# Mutating a Minibinder Against an N-Acetyltransferase

N-acetyltransferase target: MREITIRDDRGRGRLEAYADAGSADSGSPDSGPPGTGSADASAEVVGHIAYFVLDAPERALVPVHTIVEPAHEGRGIAGSLARELYAVAAREDVPVAPLCPYVEKWAERHRDEAPAPDPGLIDAAKQWLRAHPDRF

Starting minibinder: GYEEEEEEEDEEIAKELYEDFEEIAKKYPKIGDNMYELDDGTKIIIEKNYLMVIFPAGSAMLFVRDKDNPDKYKLYFLKLHFLQ

Folding the sequences together gives this model.
């Protein structure tokens, strides 16, 4: 699999996967032409997890849905995003309360990296989402 | 390596989710020819060769059965607000 770079856009609540040309192309041609001045114009967002941060009853990351561009399906991008989301949460010492069915199922298969949240946290996350129908 | 294992895992997760959604949907009355609605407003469409789950938050999961291997499913992750 070509290398996937995952970046956390905390302000937008998106964990974004980028496919780069990190295989042959970046090593052979002129590596000097950069992207513009803001985002790397050569990097393509191929998928993301949309999440919000729950503050009560405790701080938690709440993935709501996973999107993978159809042309990039079958590359393990959704699983990589789930793993990185739990890694981000672990680095911040907060739980993950998955409302996204893919992330929930992935977590069940990876309990060593993805501890189960308290059920009350799931309920709180669901209540928050119902109260903010335009958020996603 | 690990990338290949992750691709196989996604196929297994897709099959498990397909089966879970199919089982759950059939516990609810149909609201159309091939559509079920869960208590949270999630809609599930079950056709011969695909199953689609539409979430109230505006995302969807589309499971497409492989023509050559009926035990395999291709899972697509969609956002339904493309017209907004």

Every structure here was modelled and every effect on binding was predicted from those models; nothing was measured.

## The fifth strand

The first mutant was F77L/F82Y. The binder's Phe77, on strand 5, lay against target Thr66, Ile67, Val68, Ala78 and Tyr102, while its loop residue Phe82 had no lasting contact. The mutant was a better predicted binder and became the running best. Leu77 still touched Thr66, Ile67 and Tyr102, and its backbone hydrogen-bonded to that of Val68. A smaller hydrophobic side chain may have let the backbones meet, although the two mutations were not separated.

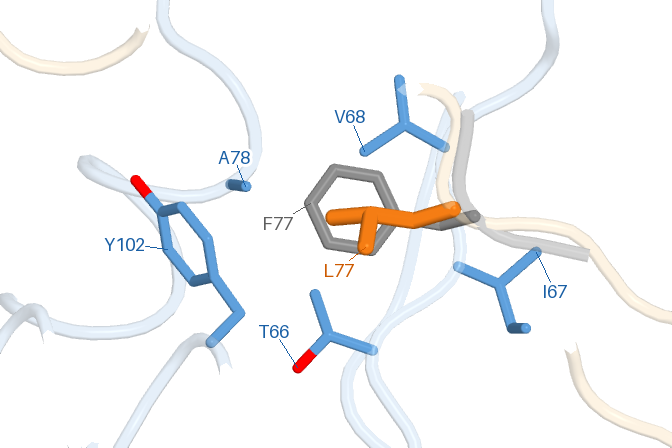
F77L beside target Thr66, Ile67, Val68 and Tyr102, with the old side chain gray, the new one orange and target residues blue. Throughout, dashed lines are the polar contacts of just the one model drawn; the description keeps to bonds found in a majority of the models.

L77V shortened the leucine that sat among target Thr66, Ile67 and Tyr102. It came out far behind in the prediction. Val77 reached only Ile67 and lost the backbone hydrogen bond, and contacts shifted elsewhere. Valine, which branches close to the backbone, probably could not fill this site.

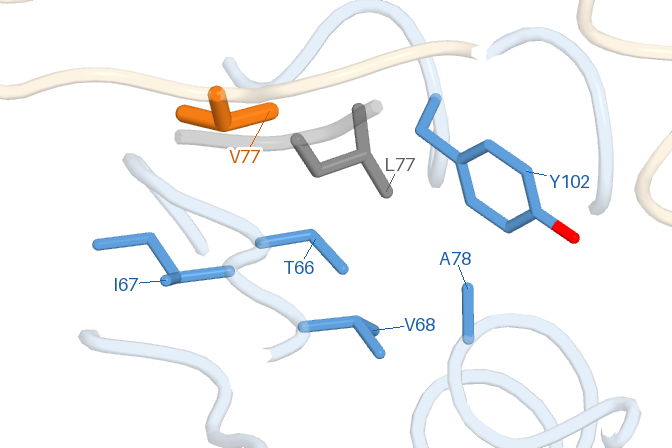
L77V with target Thr66, Ile67, Val68 and Tyr102.

## The first helix and the neighboring sheet

E16Y/S59Q replaced the binder's Glu16, which touched target Lys105 and formed a salt bridge with Arg109 from helix 1, and its Ser59, which hydrogen-bonded to target His65 from strand 4. This was a far poorer predicted binder, and it could not be placed reliably on the target. Lost polar contacts or added bulk at either position might have been responsible.

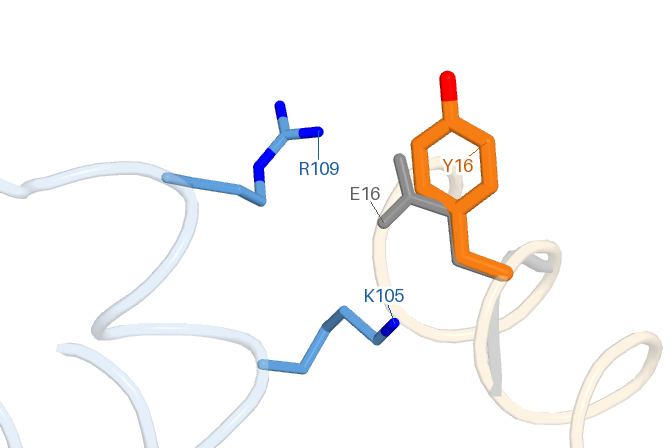
E16Y, overlaid on the earlier pose, near target Lys105 and Arg109.

E16Q/K74Y removed the charge that paired Glu16 with target Arg109 and replaced Lys74 on strand 5, which grazed target Glu73. The prediction hardly moved. Gln16 still rested on target Lys105 but made no salt bridge, Tyr74 found no regular partner, and the binder's Tyr76 left target Pro70. The salt bridge thus seemed dispensable, and its loss alone was unlikely to explain the previous result.

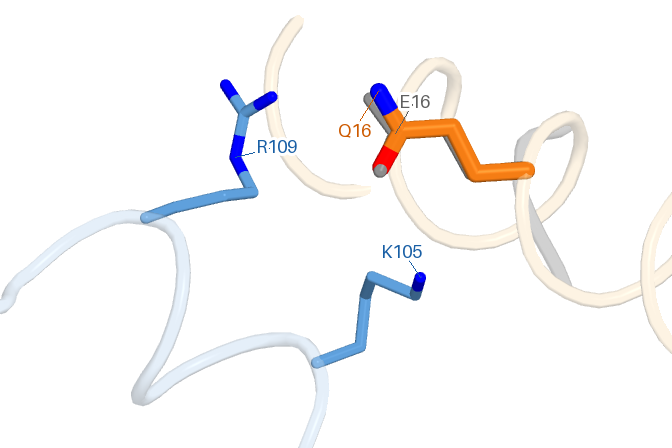
E16Q near target Lys105 and Arg109.

K79N changed a strand 5 lysine that leaned on target Ile67. It came out level with the running best. Asn79 kept that contact and the binder's Ala57 gained one with target Phe136, so lysine's length and charge appeared unnecessary.

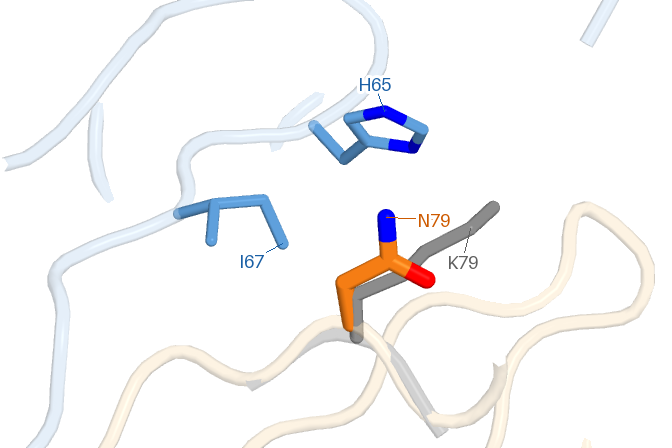
K79N beside target His65 and Ile67.

E3K reversed the charge of a helix 1 residue that only brushed target Met1. Predicted binding was essentially unchanged. Lys3 made no persistent contact, as might be expected at the fringe of an interface.

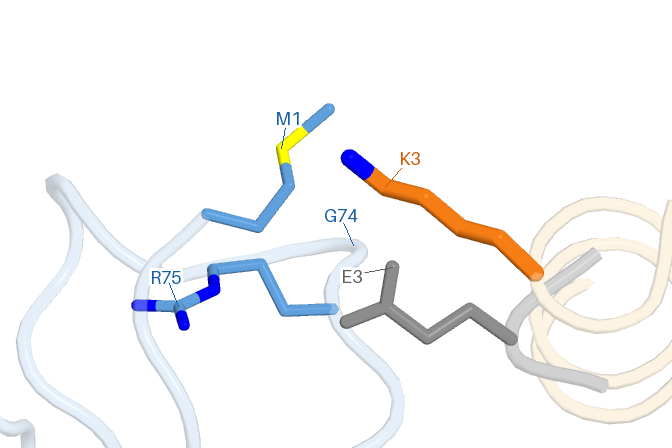
E3K with target Met1, Gly74 and Arg75.

K74R/L75K altered adjacent strand 5 residues: Lys74 lightly touched target Glu73, and Leu75 skimmed both Glu73 and Tyr102. The mutant fell far behind in the prediction, with no dependable binding orientation. Since arginine preserved the charge at position 74, the likelier cause was lysine replacing a leucine that may have supported the binder's fold.

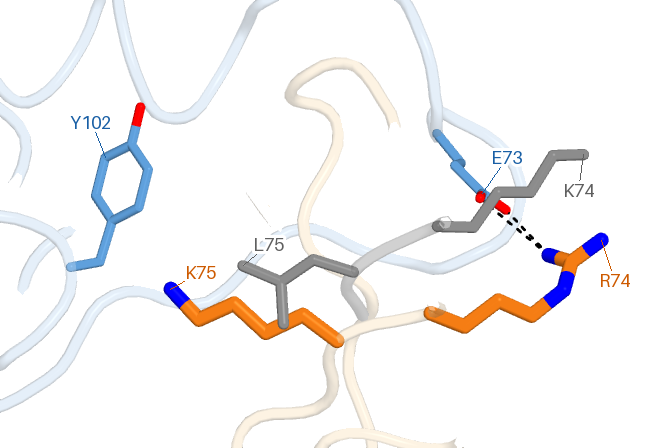
K74R/L75K beside target Glu73 and Tyr102.

S59A removed the hydroxyl from the strand 4 serine that hydrogen-bonded to target His65. It came out ahead in the prediction and joined F77L/F82Y in the running best. Ala59 stayed against His65 without the hydrogen bond, while the binder's Phe55 and Ala57 gained contacts with target His65 and Phe136, respectively. On the helix, Glu16 left target Lys105 and lay near the like-charged Glu108. A small nonpolar side chain may have let the sheet settle closer, which would also fit the poor showing of the mutant carrying the larger Gln59.

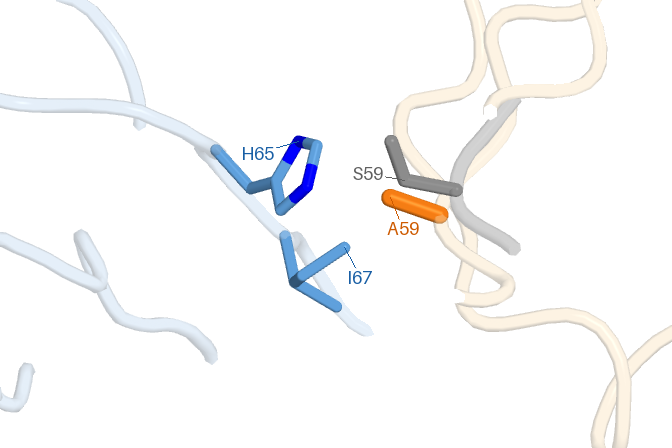
S59A next to target His65 and Ile67.

## Nonpolar contacts of the helix and strand

F21Y/K79L changed Phe21 on helix 1, which lay on target Pro101, and Lys79, now only just reaching target Ile67. The mutant was neither a better nor a poorer predicted binder. Tyr21 kept the proline contact and Leu79 sat more fully on Ile67, but the added hydrophobic contact apparently counted for little.

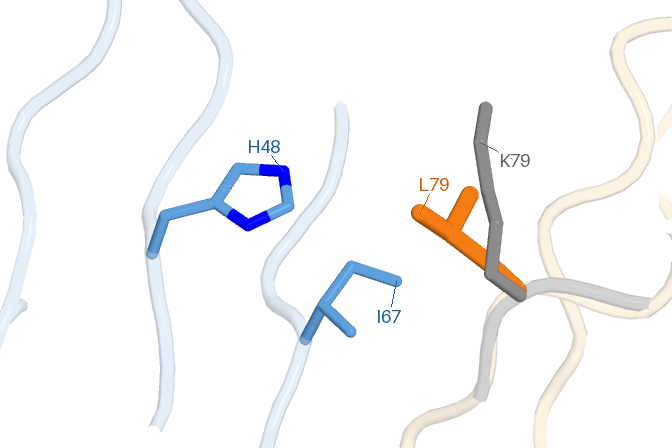
K79L with target His48 and Ile67.

L77G deleted the side chain that met target Thr66, Ile67 and Tyr102. The result was a much poorer predicted binder. Gly77 scarcely reached Thr66 and Ile67, the backbone bond to target Val68 vanished, and the helix contacts shifted much as they had with valine. Both mutants suggested that seating the binder required a sizeable hydrophobic group here.

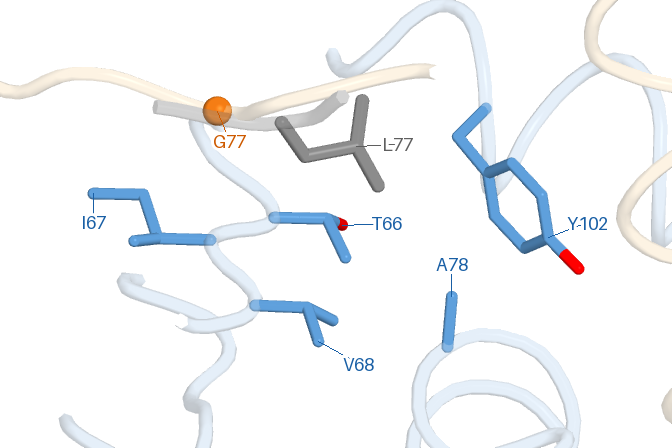
L77G among target Thr66, Ile67, Val68 and Tyr102.

## The acidic face of the helix

E7Q/D20W neutralized two binder residues: Glu7, which rested on target Gly74, and Asp20, which formed a salt bridge with target Lys105. It roughly matched the running best in the prediction. Gln7 retained only a glancing contact and Trp20 had no stable one, so neither original interaction seemed essential.

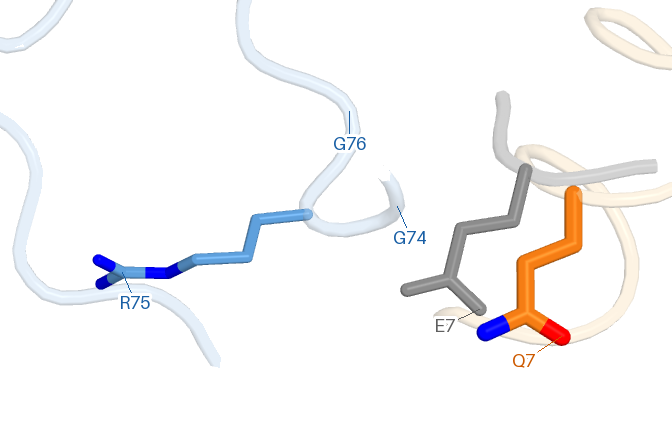
E7Q near target Gly74, Arg75 and Gly76.

In E9G/E12R, both original residues lay against target Arg109, and Glu9 also formed a salt bridge with it and a hydrogen bond with target His110. The prediction put this mutant far behind, and no trustworthy bound structure emerged. Glycine removed a well-connected side chain and may have loosened the helix, while Arg12 may have repelled Arg109; their effects could not be told apart.

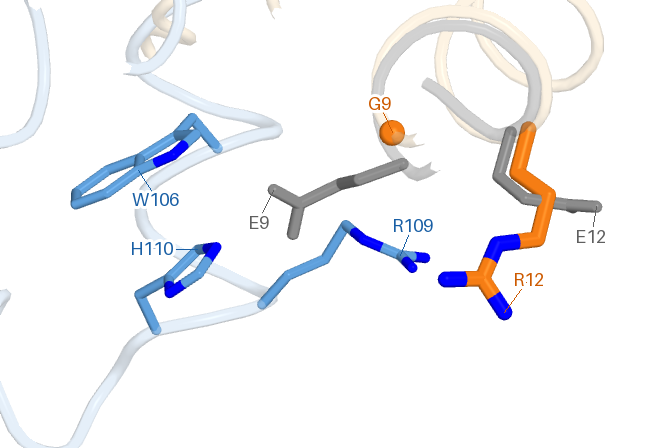
E9G/E12R, overlaid on the earlier pose, with target Trp106, Arg109 and His110.

## The terminal loop and the rim

Y82N changed a binder loop residue with no sustained target contact. Predicted binding stayed about the same. Asn82 was equally detached, supporting the inference that the gain from F77L/F82Y had come from position 77.

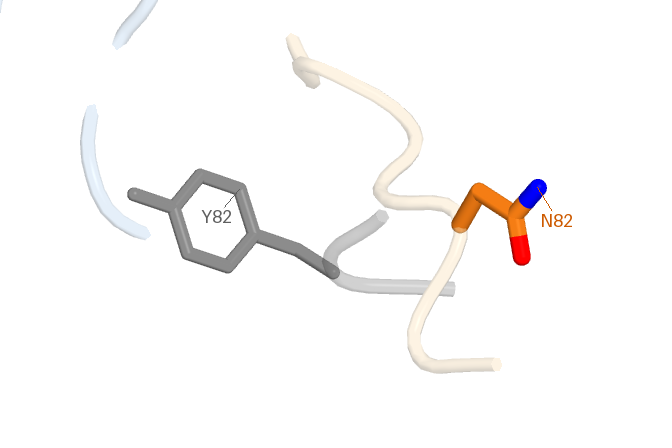
Y82N, with the old binder overlaid on the new pose and no target residue near enough to draw.

E6S removed the helix 1 carboxylate that paired with target Arg83. The mutant kept pace with the running best. Ser6 merely grazed target Gly76. The lost salt bridge may have been worth little because water competes for exposed charges.

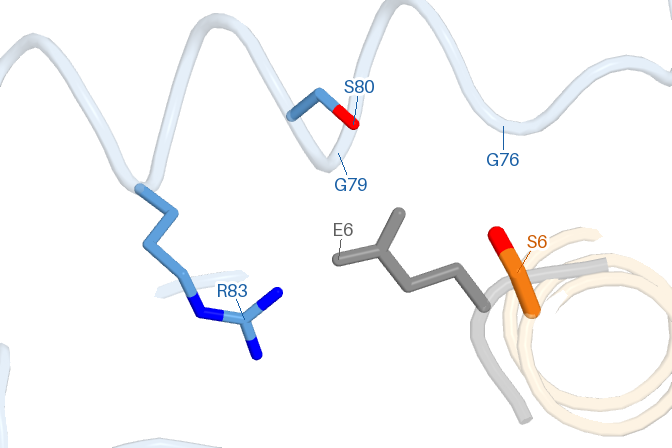
E6S with target Gly76, Gly79, Ser80 and Arg83.

F21Y, this time alone, added a hydroxyl to the binder ring lying on target Pro101. It made no clear difference to the prediction. Tyr21 held the same contact, suggesting that either aromatic ring suited the proline.

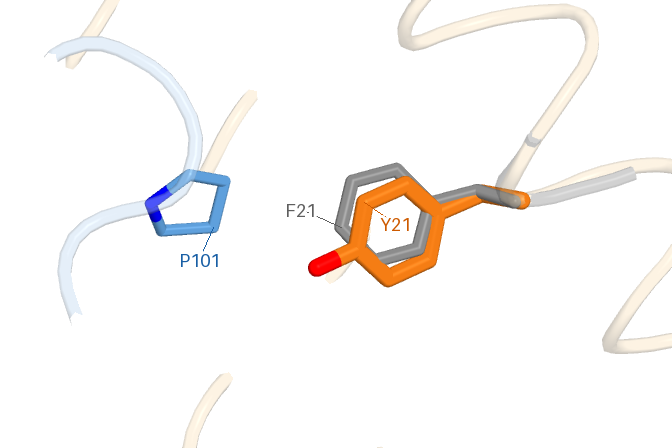
F21Y against target Pro101.

Y76F took the hydroxyl from a strand 5 tyrosine that touched target Glu73. It was a comparable predicted binder. Phe76 preserved the contact, so the ring seemed sufficient. The binder's Glu16 also lost its salt bridge to target Arg109, a distant change that the local contacts did not explain.

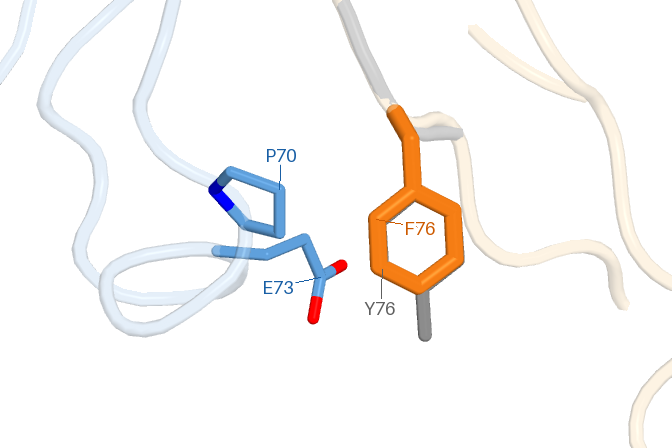
Y76F beside target Pro70 and Glu73.

D20E/K74R conserved the charges of the binder's Asp20, paired with target Lys105, and its Lys74, resting on target Glu73. The prediction was again about even. Glu20 kept the salt bridge and Arg74 formed one with Glu73, while the binder's Glu16 lost its own to target Arg109. The tolerance of Arg74 pointed to L75K as the probable trouble in K74R/L75K.

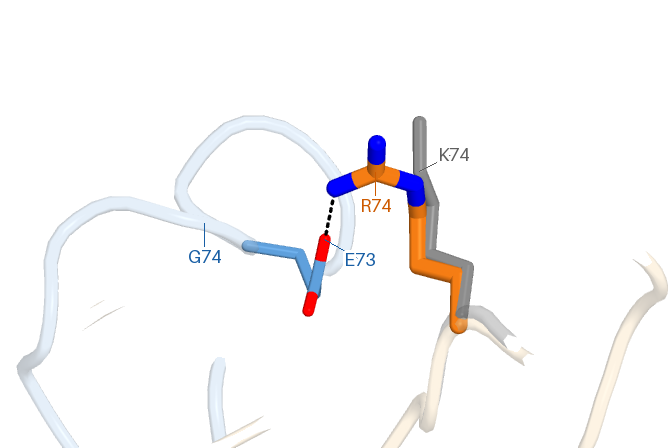
K74R near target Glu73 and Gly74.

## Where the helices meet

E7Q/I13V changed the binder's Glu7, on target Gly74, and its Ile13, nestled among target Tyr102, Lys105, Trp106 and Arg109. This mutant was a poorer predicted binder. Gln7 hydrogen-bonded to the Gly74 backbone and touched target Arg75, but Val13 no longer reached Trp106 or Arg109. The binder's Glu9 lost its hydrogen bond to target His110, although its Glu16 gained contacts. Because E7Q had been tolerated alongside D20W, the shorter side chain at position 13 was the more plausible cause.

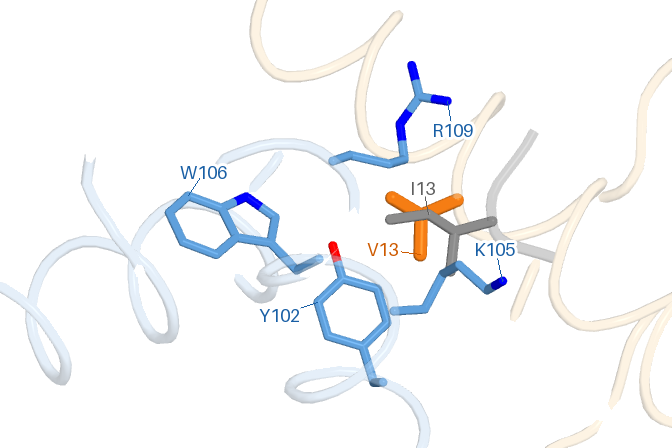
I13V among target Tyr102, Lys105, Trp106 and Arg109.

## The whole interface

The best design overall carried S59A/F77L/F82Y. It was a far better predicted binder than the starting design, and its interface was modelled with confidence.

Final minibinder: GYEEEEEEEDEEIAKELYEDFEEIAKKYPKIGDNMYELDDGTKIIIEKNYLMVIFPAGAAMLFVRDKDNPDKYKLYLLKLHYLQ

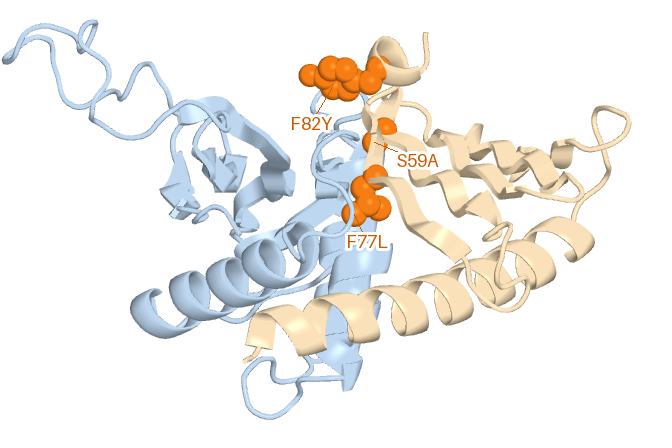
The final complex, with the target pale blue, the binder pale orange and the side chains changed by S59A/F77L/F82Y as orange spheres.

On the binder's sheet, the predictions favored leucine at position 77, large enough to reach target Thr66, Ile67 and Tyr102 while allowing a backbone hydrogen bond to Val68, and a small nonpolar residue at position 59 against target His65. On the helix, they favored keeping Ile13 against target Tyr102 and Trp106, with acidic Glu9 and Glu12 facing target Arg109, although this evidence came from paired mutations. Either phenylalanine or tyrosine served at binder positions 21 and 76, and adding or removing outlying salt bridges mattered little.

The predictions disfavored valine or glycine at binder position 77. With less certainty about the individual mutations, they also argued against shortening Ile13, putting a charge in place of Leu75, enlarging positions 16 and 59 together, or giving up the acidic pair at positions 9 and 12.